# Designing a minibinder against a Streptomyces thioredoxin family protein

The target is a thioredoxin family protein from Streptomyces.

Target sequence: MGTTDHRHVESLNSPGMIDLTELDTFYAVTQLERLSIWFFDADWCGPCRLVHVRYRNLAEHYGDQVLFYRVAVDDVPEICEALHVQQIPSTFAYRMGEALDWPWPGFSAATTQEDYQGWIDKHL

Starting binder: MISPMKIVGRFKKGNHTIIAIAYRAKKKGKIKYKIILVHARIENGKEEIYLMRIPESDSEEEILKKLKEIIEELEKQ

A model of the two together, with the target as the first chain:
């Protein structure tokens, strides 16, 4: 297919967490066959730092098998209203346009790396 | 107040997947309707995503008609 009205190229081969910069990217990536995990945070959110570390470790572990996105809600101002995100931190998982039941949407001190990996491995 | 309108067509041709997404967004107080074409190719475990944005429209009918045309063209392939 040749050039159409407008063209924009994105690469999703990142070795770690990817910062979401545009809402269009969220709508595009959540439709993919590759599992994507979306971590919503903000600089003013104290607990978010700990959750962020957990997801960075997962991103390193899974490499290109799973896409891990960080959504800094102040950087994408329309996104929380569009997606009805009411709490920070929040985490959502998507594949093929469907929201999956990620069991740990917020902060949980008891959740382990093994817990996260068990869920993800089951959904690869 | 504005909810995304999401209409998706998915087409797989060999190692390529093409996804068409339509949605609405508020921009400078006005409602805009958009179509995004996502071209994903996975080969030997490598994935590249290619996004094409169709010019925005103020008309929901115009965007839905354009989306239908795009889907029909993809189905011919």
């Amino acid at each position: 297919m040749g050039t159409t009205d407008h063209r924009h190229v994105e690469s999703l081969n990142s070795p770690g967490m990817i910062d979401l910069t545009e809402l269009d990217t969220f709508y595009a990536v959540t439709q993919l066959e590759r599992l994507s995990i979306w971590f919503f945070d903000a600089d003013w959110c104290g607990p978010c730092r700990l959750v962020h570390v957990r997801y960075r470790n997962l991103a390193e572990h899974y490499g290109d098998q799973v896409l891990f996105y960080r959504v800094a809600v102040d950087d994408v101002p329309e996104i929380c209203e569009a997606l009805h995100v009411q709490q920070i931190p929040s985490t959502f998982a998507y594949r093929m346009g469907e929201a999956l039941d990620w069991p740990w949407p917020g902060f949980s001190a008891a959740t382990t790396q093994e817990d996260y990996q068990g869920w993800i491995d089951k959904h690869l | 107040m504005i909810s995304p309108m999401k209409i998706v067509g998915r087409f797989k041709k060999g190692n390529h997947t093409i996804i068409a997404i339509a949605y609405r967004a508020k921009k400078k107080g006005k409602i805009k309707y958009k179509i995004i074409l996502v071209h994903a190719r996975i080969e030997n475990g490598k994935e590249e995503i290619y996004l094409m944005r169709i010019p925005e429209s103020d008309s929901e009918e115009e965007i839905l008609k354009k989306l239908k045309e795009i889907i029909e063209e993809l189905e011919k392939q």

Every structure and every effect on binding described here is computed rather than measured.

## Tyr50→Glu

What happens when a tyrosine on the binder's fourth strand becomes glutamate? Tyr50→Glu gives a better predicted binder and becomes the running best.

The tyrosine rests against the target's Val9. Glutamate keeps that contact and adds a salt bridge to the target's Arg7, so a complementary charge is the likely benefit. Elsewhere, binder Lys46 meets target Asn13, while binder Arg53 loses touch with target His8.

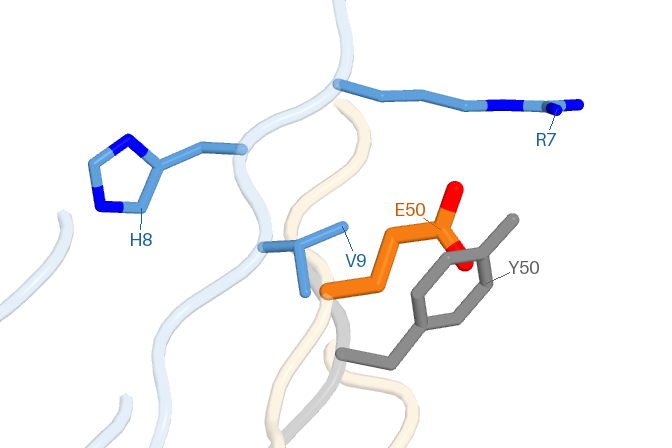
Tyr50→Glu beside target Arg7, His8 and Val9, with the old side chain in gray, the new one in orange and target residues in blue. In every panel, a dashed line is a polar contact in that particular model; a bond that most other predictions lack is treated as absent in the text.

## Ile2→Leu

Does the branching of a side chain near the binder's N-terminus matter? Ile2→Leu leaves the prediction about level, and the running best stands. Isoleucine only grazes the target's Ala82 and His84, and leucine makes no lasting contact, so there seems little to lose.

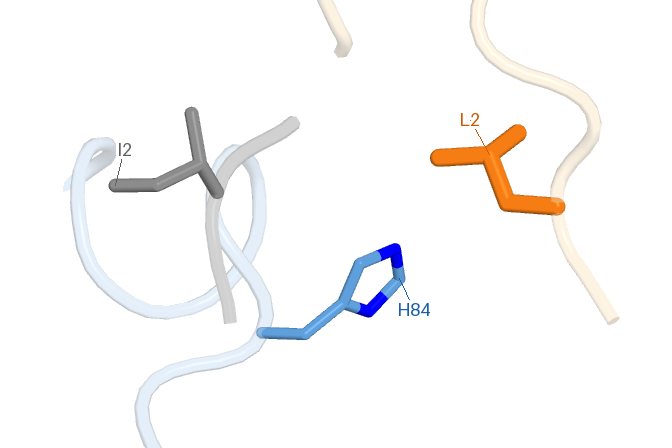
Ile2→Leu near target His84, with the old binder laid onto the new pose.

## Arg53→Tyr

Can an aromatic ring stand in for a positive charge on the fourth strand? The calculation rates Arg53→Tyr about the same, and arginine stays.

Arginine forms salt bridges with the target's Glu22 and Asp24 and a hydrogen bond with its His6. Tyrosine gives up the bridges but lies against His6 and Asp24, with a main-chain hydrogen bond to His6. Packing may make up for the lost charge pairing.

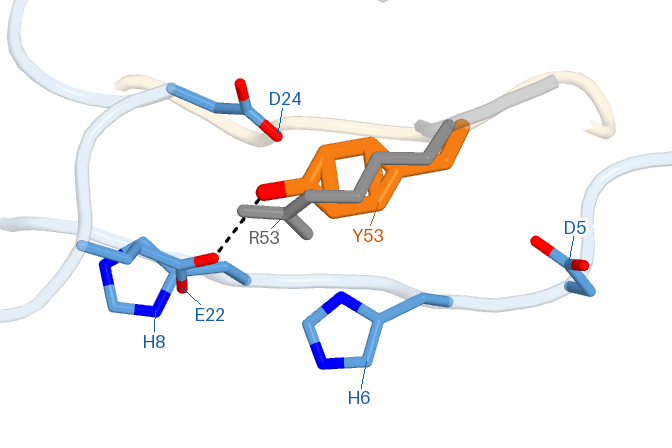
Arg53→Tyr with target Asp5, His6, His8, Glu22 and Asp24.

## Lys34→Asn + Ile49→Glu

What if the third strand loses a charge while the fourth gains one? Lys34→Asn + Ile49→Glu is strongly disfavored by the calculation, and neither replacement is kept.

Binder Lys34 forms a salt bridge with target Asp24, which the shorter asparagine hardly reaches. Binder Ile49 sits against the target's Leu12 and Leu32 and pairs its backbone with that of target Glu10. Glutamate instead engages the target's Arg34 and Asn13, and the binder docks differently. A carboxylate plausibly suits the leucine patch poorly, but either replacement could be responsible.

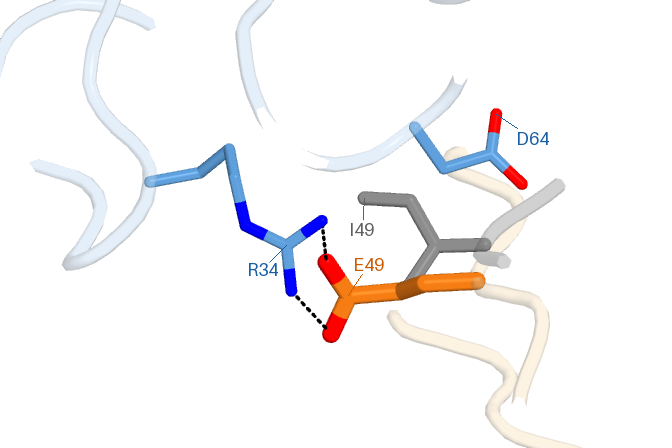
Ile49→Glu with target Arg34 and Asp64, the old binder superimposed on the new pose.

## Arg10→Glu

How does a charge reversal on the first strand fare? Arg10→Glu makes a far poorer predicted binder and is set aside.

Arginine donates a hydrogen bond to the backbone of target Gln31 and leans on target Met96. With glutamate, the binder cannot be placed reliably. A shorter, negative side chain cannot donate that bond, and may also be repelled by this generally acidic target.

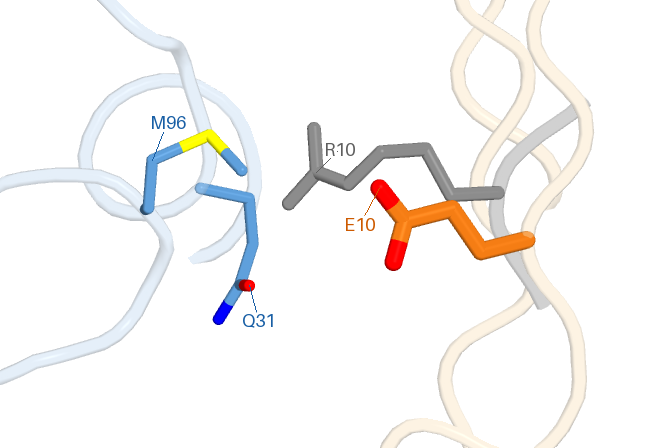
Arg10→Glu with target Gln31 and Met96, the variant laid onto the earlier design's pose.

## Glu48→Thr

Threonine is comfortable in strands, so what does it do at binder position 48? Glu48→Thr makes no appreciable difference and is not adopted. Glutamate merely brushes the target's Val9, Glu10 and Ser11, and threonine brushes only Glu10, which suggests a peripheral position.

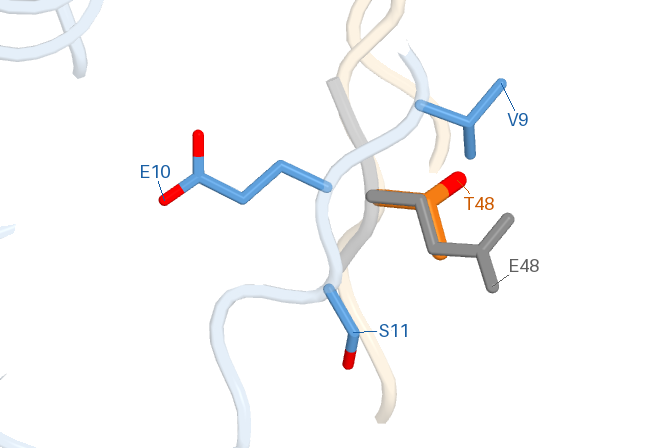
Glu48→Thr alongside target Val9, Glu10 and Ser11.

## Ile21→Val

What does trimming one carbon from a second-strand side chain do? With Ile21→Val, predicted binding is essentially unchanged, so isoleucine remains.

Both side chains touch target Gln31, and the smaller apparently suffices. Binder Arg10 gains a hydrogen bond to the backbone of target Met96, and binder Ile36 reaches target Tyr27, without any clear net benefit.

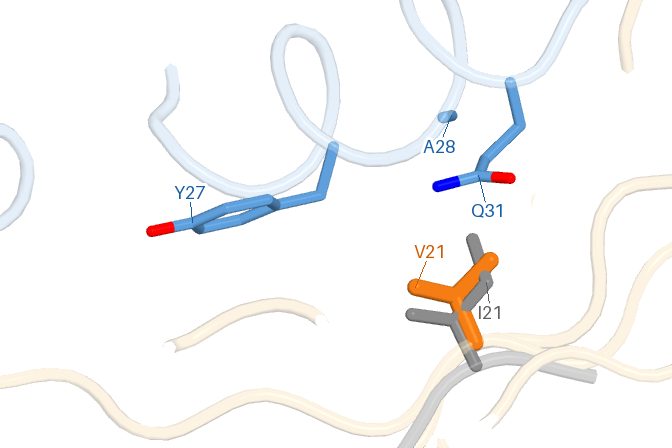
Ile21→Val with target Tyr27, Ala28 and Gln31.

## Arg10→Lys + Leu51→Gln

Suppose position 10 changes but keeps its charge, while a fourth-strand leucine turns polar: what follows? The calculation heavily disfavors Arg10→Lys + Leu51→Gln, and the running best is unchanged.

Beforehand, binder Arg10 holds target Gln31 and Met96, while binder Leu51 nestles among target His8, Asp24 and Ala28, its backbone bonded to that of His8. Afterwards, no dependable docking emerges. Lysine lacks arginine's broad hydrogen-bonding group, and glutamine is costlier to bury than leucine. Either could matter, and this step cannot separate them.

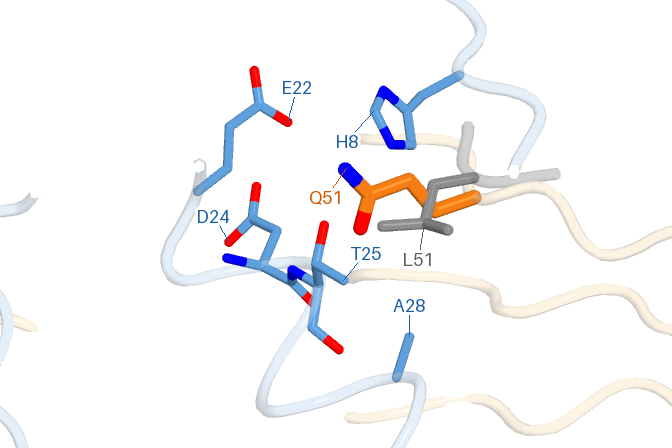
Leu51→Gln with target His8, Glu22, Asp24, Thr25 and Ala28, the variant placed on the earlier design's pose.

## Glu56→Ser

Does removing a negative charge from a binder loop register? Glu56→Ser comes out about even and is not carried forward. Neither residue has a persistent contact with the target, which fits the neutral result.

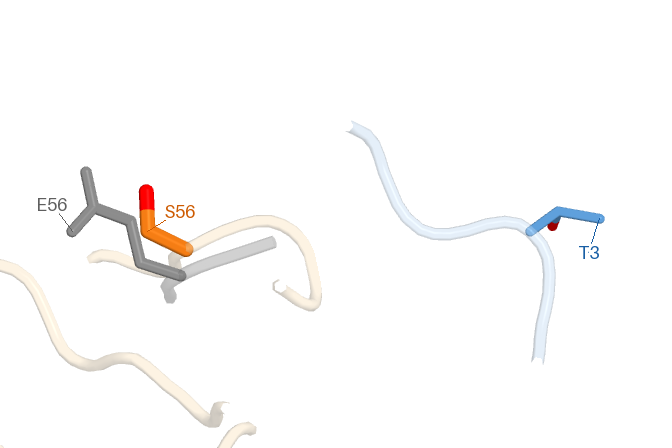
Glu56→Ser near target Thr3.

## Ile19→His

What comes of putting a polar ring on the second strand? Ile19→His is a poorer predicted binder, and isoleucine is retained.

Both residues contact target Gln31, and the variant even gains a salt bridge between binder Lys26 and target Glu81, so the contacts do not explain the decline. Perhaps a branched hydrophobic residue supports this strand better.

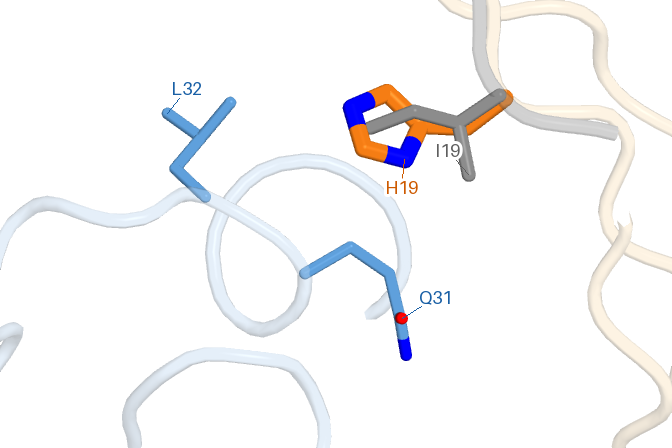
Ile19→His next to target Gln31 and Leu32.

## Gly45→Asn + Glu56→His

How do two loop replacements fare together? Gly45→Asn + Glu56→His is disfavored by the calculation, and both are dropped.

Glycine only skims target Asn13, whereas the variant forms backbone hydrogen bonds to it from binder Asn45 and Glu47. Binder Arg53 also pairs with the main chain of target His6, and position 56 still has no stable partner. However, binder Arg10 leaves target Met96, and binder Lys34 loses its bridge to target Asp24. These losses may outweigh the gains, though neither replacement can be singled out.

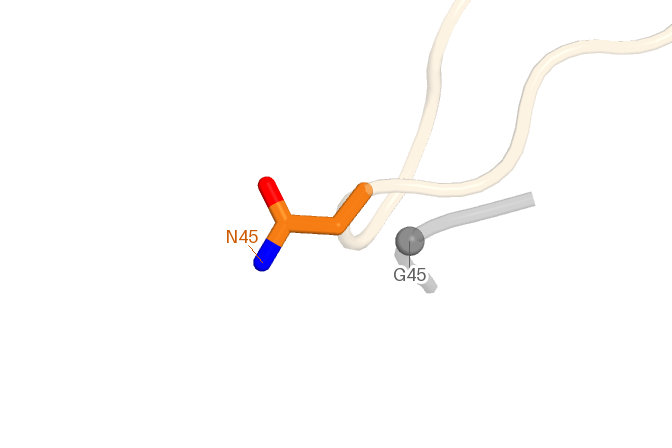
Gly45→Asn, with no target residue close enough to be drawn.

## Lys6→Pro + Tyr23→Phe

What about stiffening a loop while removing a hydroxyl from the second strand? Lys6→Pro + Tyr23→Phe yields a far better predicted binder, and both join Glu50 in the running best.

Lysine has no settled contact, but proline lies against target Tyr27. Binder Tyr23 already touches that ring and hydrogen-bonds to target Asp24; phenylalanine forgoes the bond and packs across the target's Leu23, Asp24 and Tyr27. Binder Ile21 also reaches Tyr27, and binder Lys26 bridges to target Glu81, although the binder's Lys46 and Arg53 lose some packing.

A plausible reading is that a hydrophobic cluster closes around Tyr27 on the target's helix. The credit belongs to the pair, since neither replacement is tested alone.

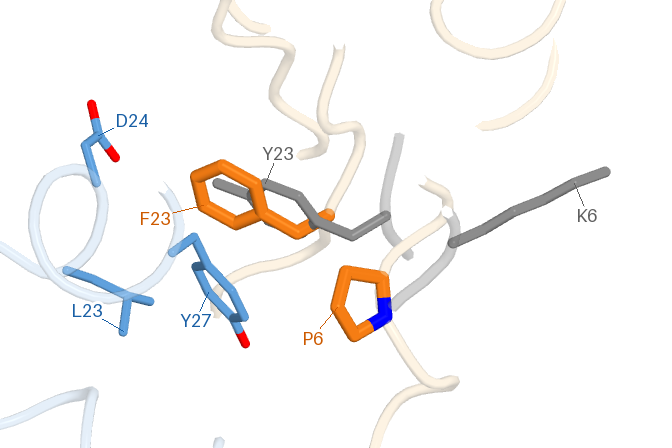
Lys6→Pro + Tyr23→Phe with target Leu23, Asp24 and Tyr27.

## Pro6→Leu

How would a larger, more flexible hydrophobic residue do in that loop? The calculation disfavors Pro6→Leu, so proline stays.

Leucine still touches target Tyr27, but binder Ile36 no longer does, and binder Lys26 stops packing against target Glu81. Proline's value over leucine may therefore lie in its shape and rigidity, which could help seat the rest of the binder.

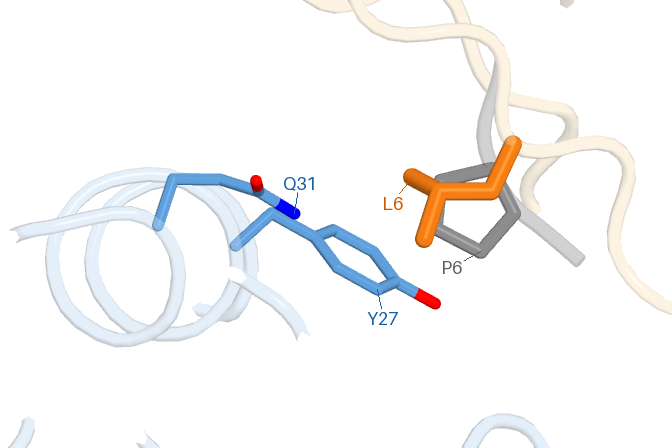
Pro6→Leu beside target Tyr27 and Gln31.

## Ile49→Ala

What happens if a fourth-strand side chain shrinks to a methyl group? Ile49→Ala is favored by the calculation and enters the running best.

Alanine still touches the target's Leu12 and Leu32, but its backbone partner changes from target Glu10 to Leu12, with a further hydrogen bond to Asn13. Binder Lys46 now bridges to target Asp64, and binder Glu47 engages target Glu33. In exchange, binder Glu50 loses its bridge to target Arg7, and binder Leu51 its backbone bond to target His8. The smaller residue seems to let the strand slide into a new register while keeping a nonpolar group against the leucines.

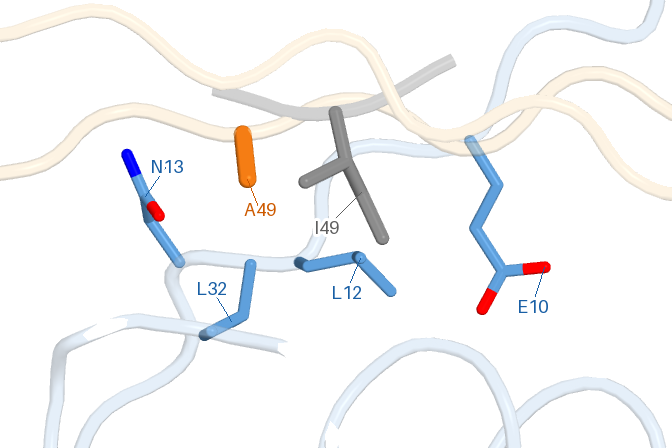
Ile49→Ala with target Glu10, Leu12, Asn13 and Leu32.

## Pro4→Gly

Does loosening the binder's N-terminal loop change anything? Pro4→Gly is neither favored nor disfavored, and is not kept. Proline has no regular partner, and glycine only just reaches target Tyr27. New contacts from binder Glu48 to target Asn13 and binder Leu51 to target Asp24 bring no evident advantage.

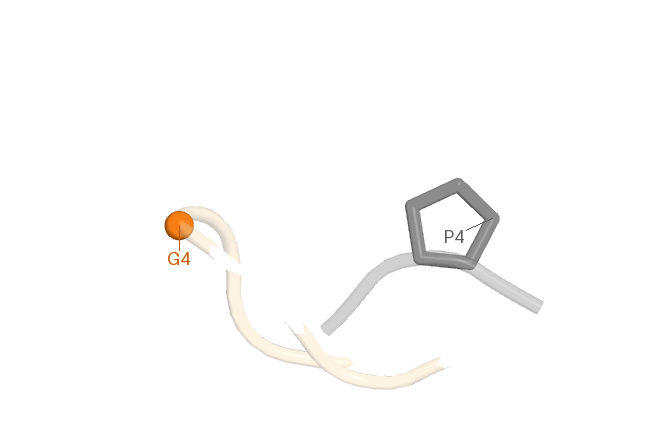
Pro4→Gly, with the old binder laid onto the new pose and no target residue near enough to draw.

## Ala20→Pro

What does a proline do within the second strand? Ala20→Pro is about as good a predicted binder as the running best, which keeps alanine.

Neither residue steadily engages the target, though neighboring binder Ile21 loses contact with target Gln31. Proline often disrupts strands, and the contacts do not reveal why it is tolerated here.

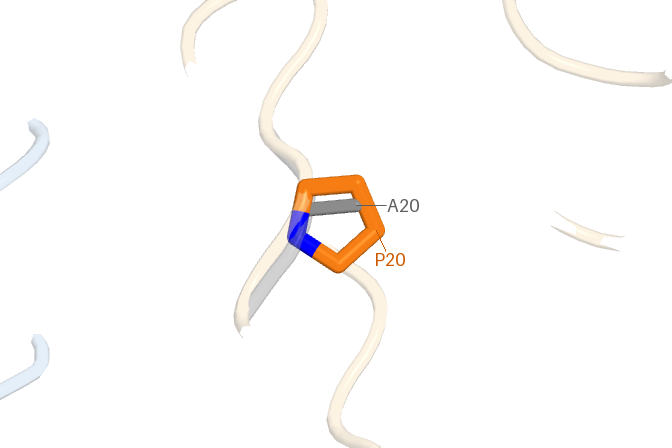
Ala20→Pro, with no target residue within drawing distance.

## Met5→Lys + Lys28→Asn

What if one binder loop gains a positive charge and another loses one? Met5→Lys + Lys28→Asn leaves the prediction much as it was, and the pair is not adopted.

Neither position holds on to the target, before or after. Binder Glu48 picks up target Asn13 while binder Glu47 loses its salt bridge to target Arg34, changes that may be minor or may cancel.

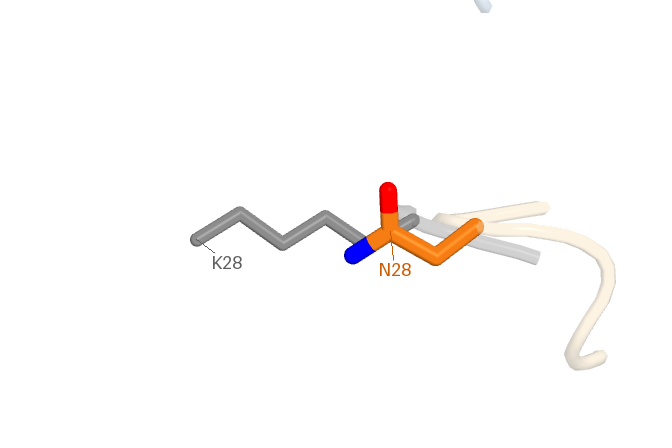
Lys28→Asn, with no target residue close enough to show.

## The resulting design and what this target wants

The overall best carries Lys6→Pro + Tyr23→Phe + Ile49→Ala + Tyr50→Glu. It is a far better predicted binder than the starting design, and its interface is modelled with confidence.

Final binder: MISPMPIVGRFKKGNHTIIAIAFRAKKKGKIKYKIILVHARIENGKEEAELMRIPESDSEEEILKKLKEIIEELEKQ

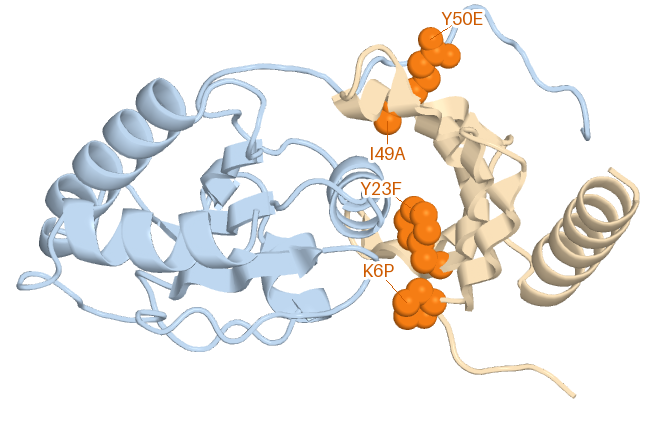
The whole final complex, with the target in pale blue, the binder in pale orange and side chains that differ from the start as orange spheres.

The predictions favor a hydrophobic face against the target's helix from Leu23 to Gln31. The binder's Pro6, Ile21, Phe23 and Ile36 gather around target Tyr27, its Val8 and Ile19 meet Gln31, and its Val38 and Leu51 cover Ala28.

They also favor backbone pairing along the binder's fourth strand, where Ala49 and Leu51 bond to target Leu12 and Glu10, respectively. Position 49 does best small and nonpolar. Glutamate is preferred to tyrosine at position 50, although its bridge to target Arg7 is absent from the final model.

Charged residues border these contacts. Binder Arg10 holds target Gln31 and Met96, and both variants lacking it fare far worse, one with an accompanying replacement. The binder's Lys34 and Arg53 face the acidic patch around target Asp24, though tyrosine is tolerated at 53 in an earlier design. Binder Lys46 and Glu47 pair with target Asp64 and Arg34, respectively.

In the binder, the predictions argue against glutamate at 10, histidine at 19 and leucine in place of Pro6. Evidence from paired replacements also cautions against polar or charged side chains at 49 and 51, and against losing the Lys34 salt bridge. Replacements at positions that have little contact with the target before or after generally leave predicted binding where it was.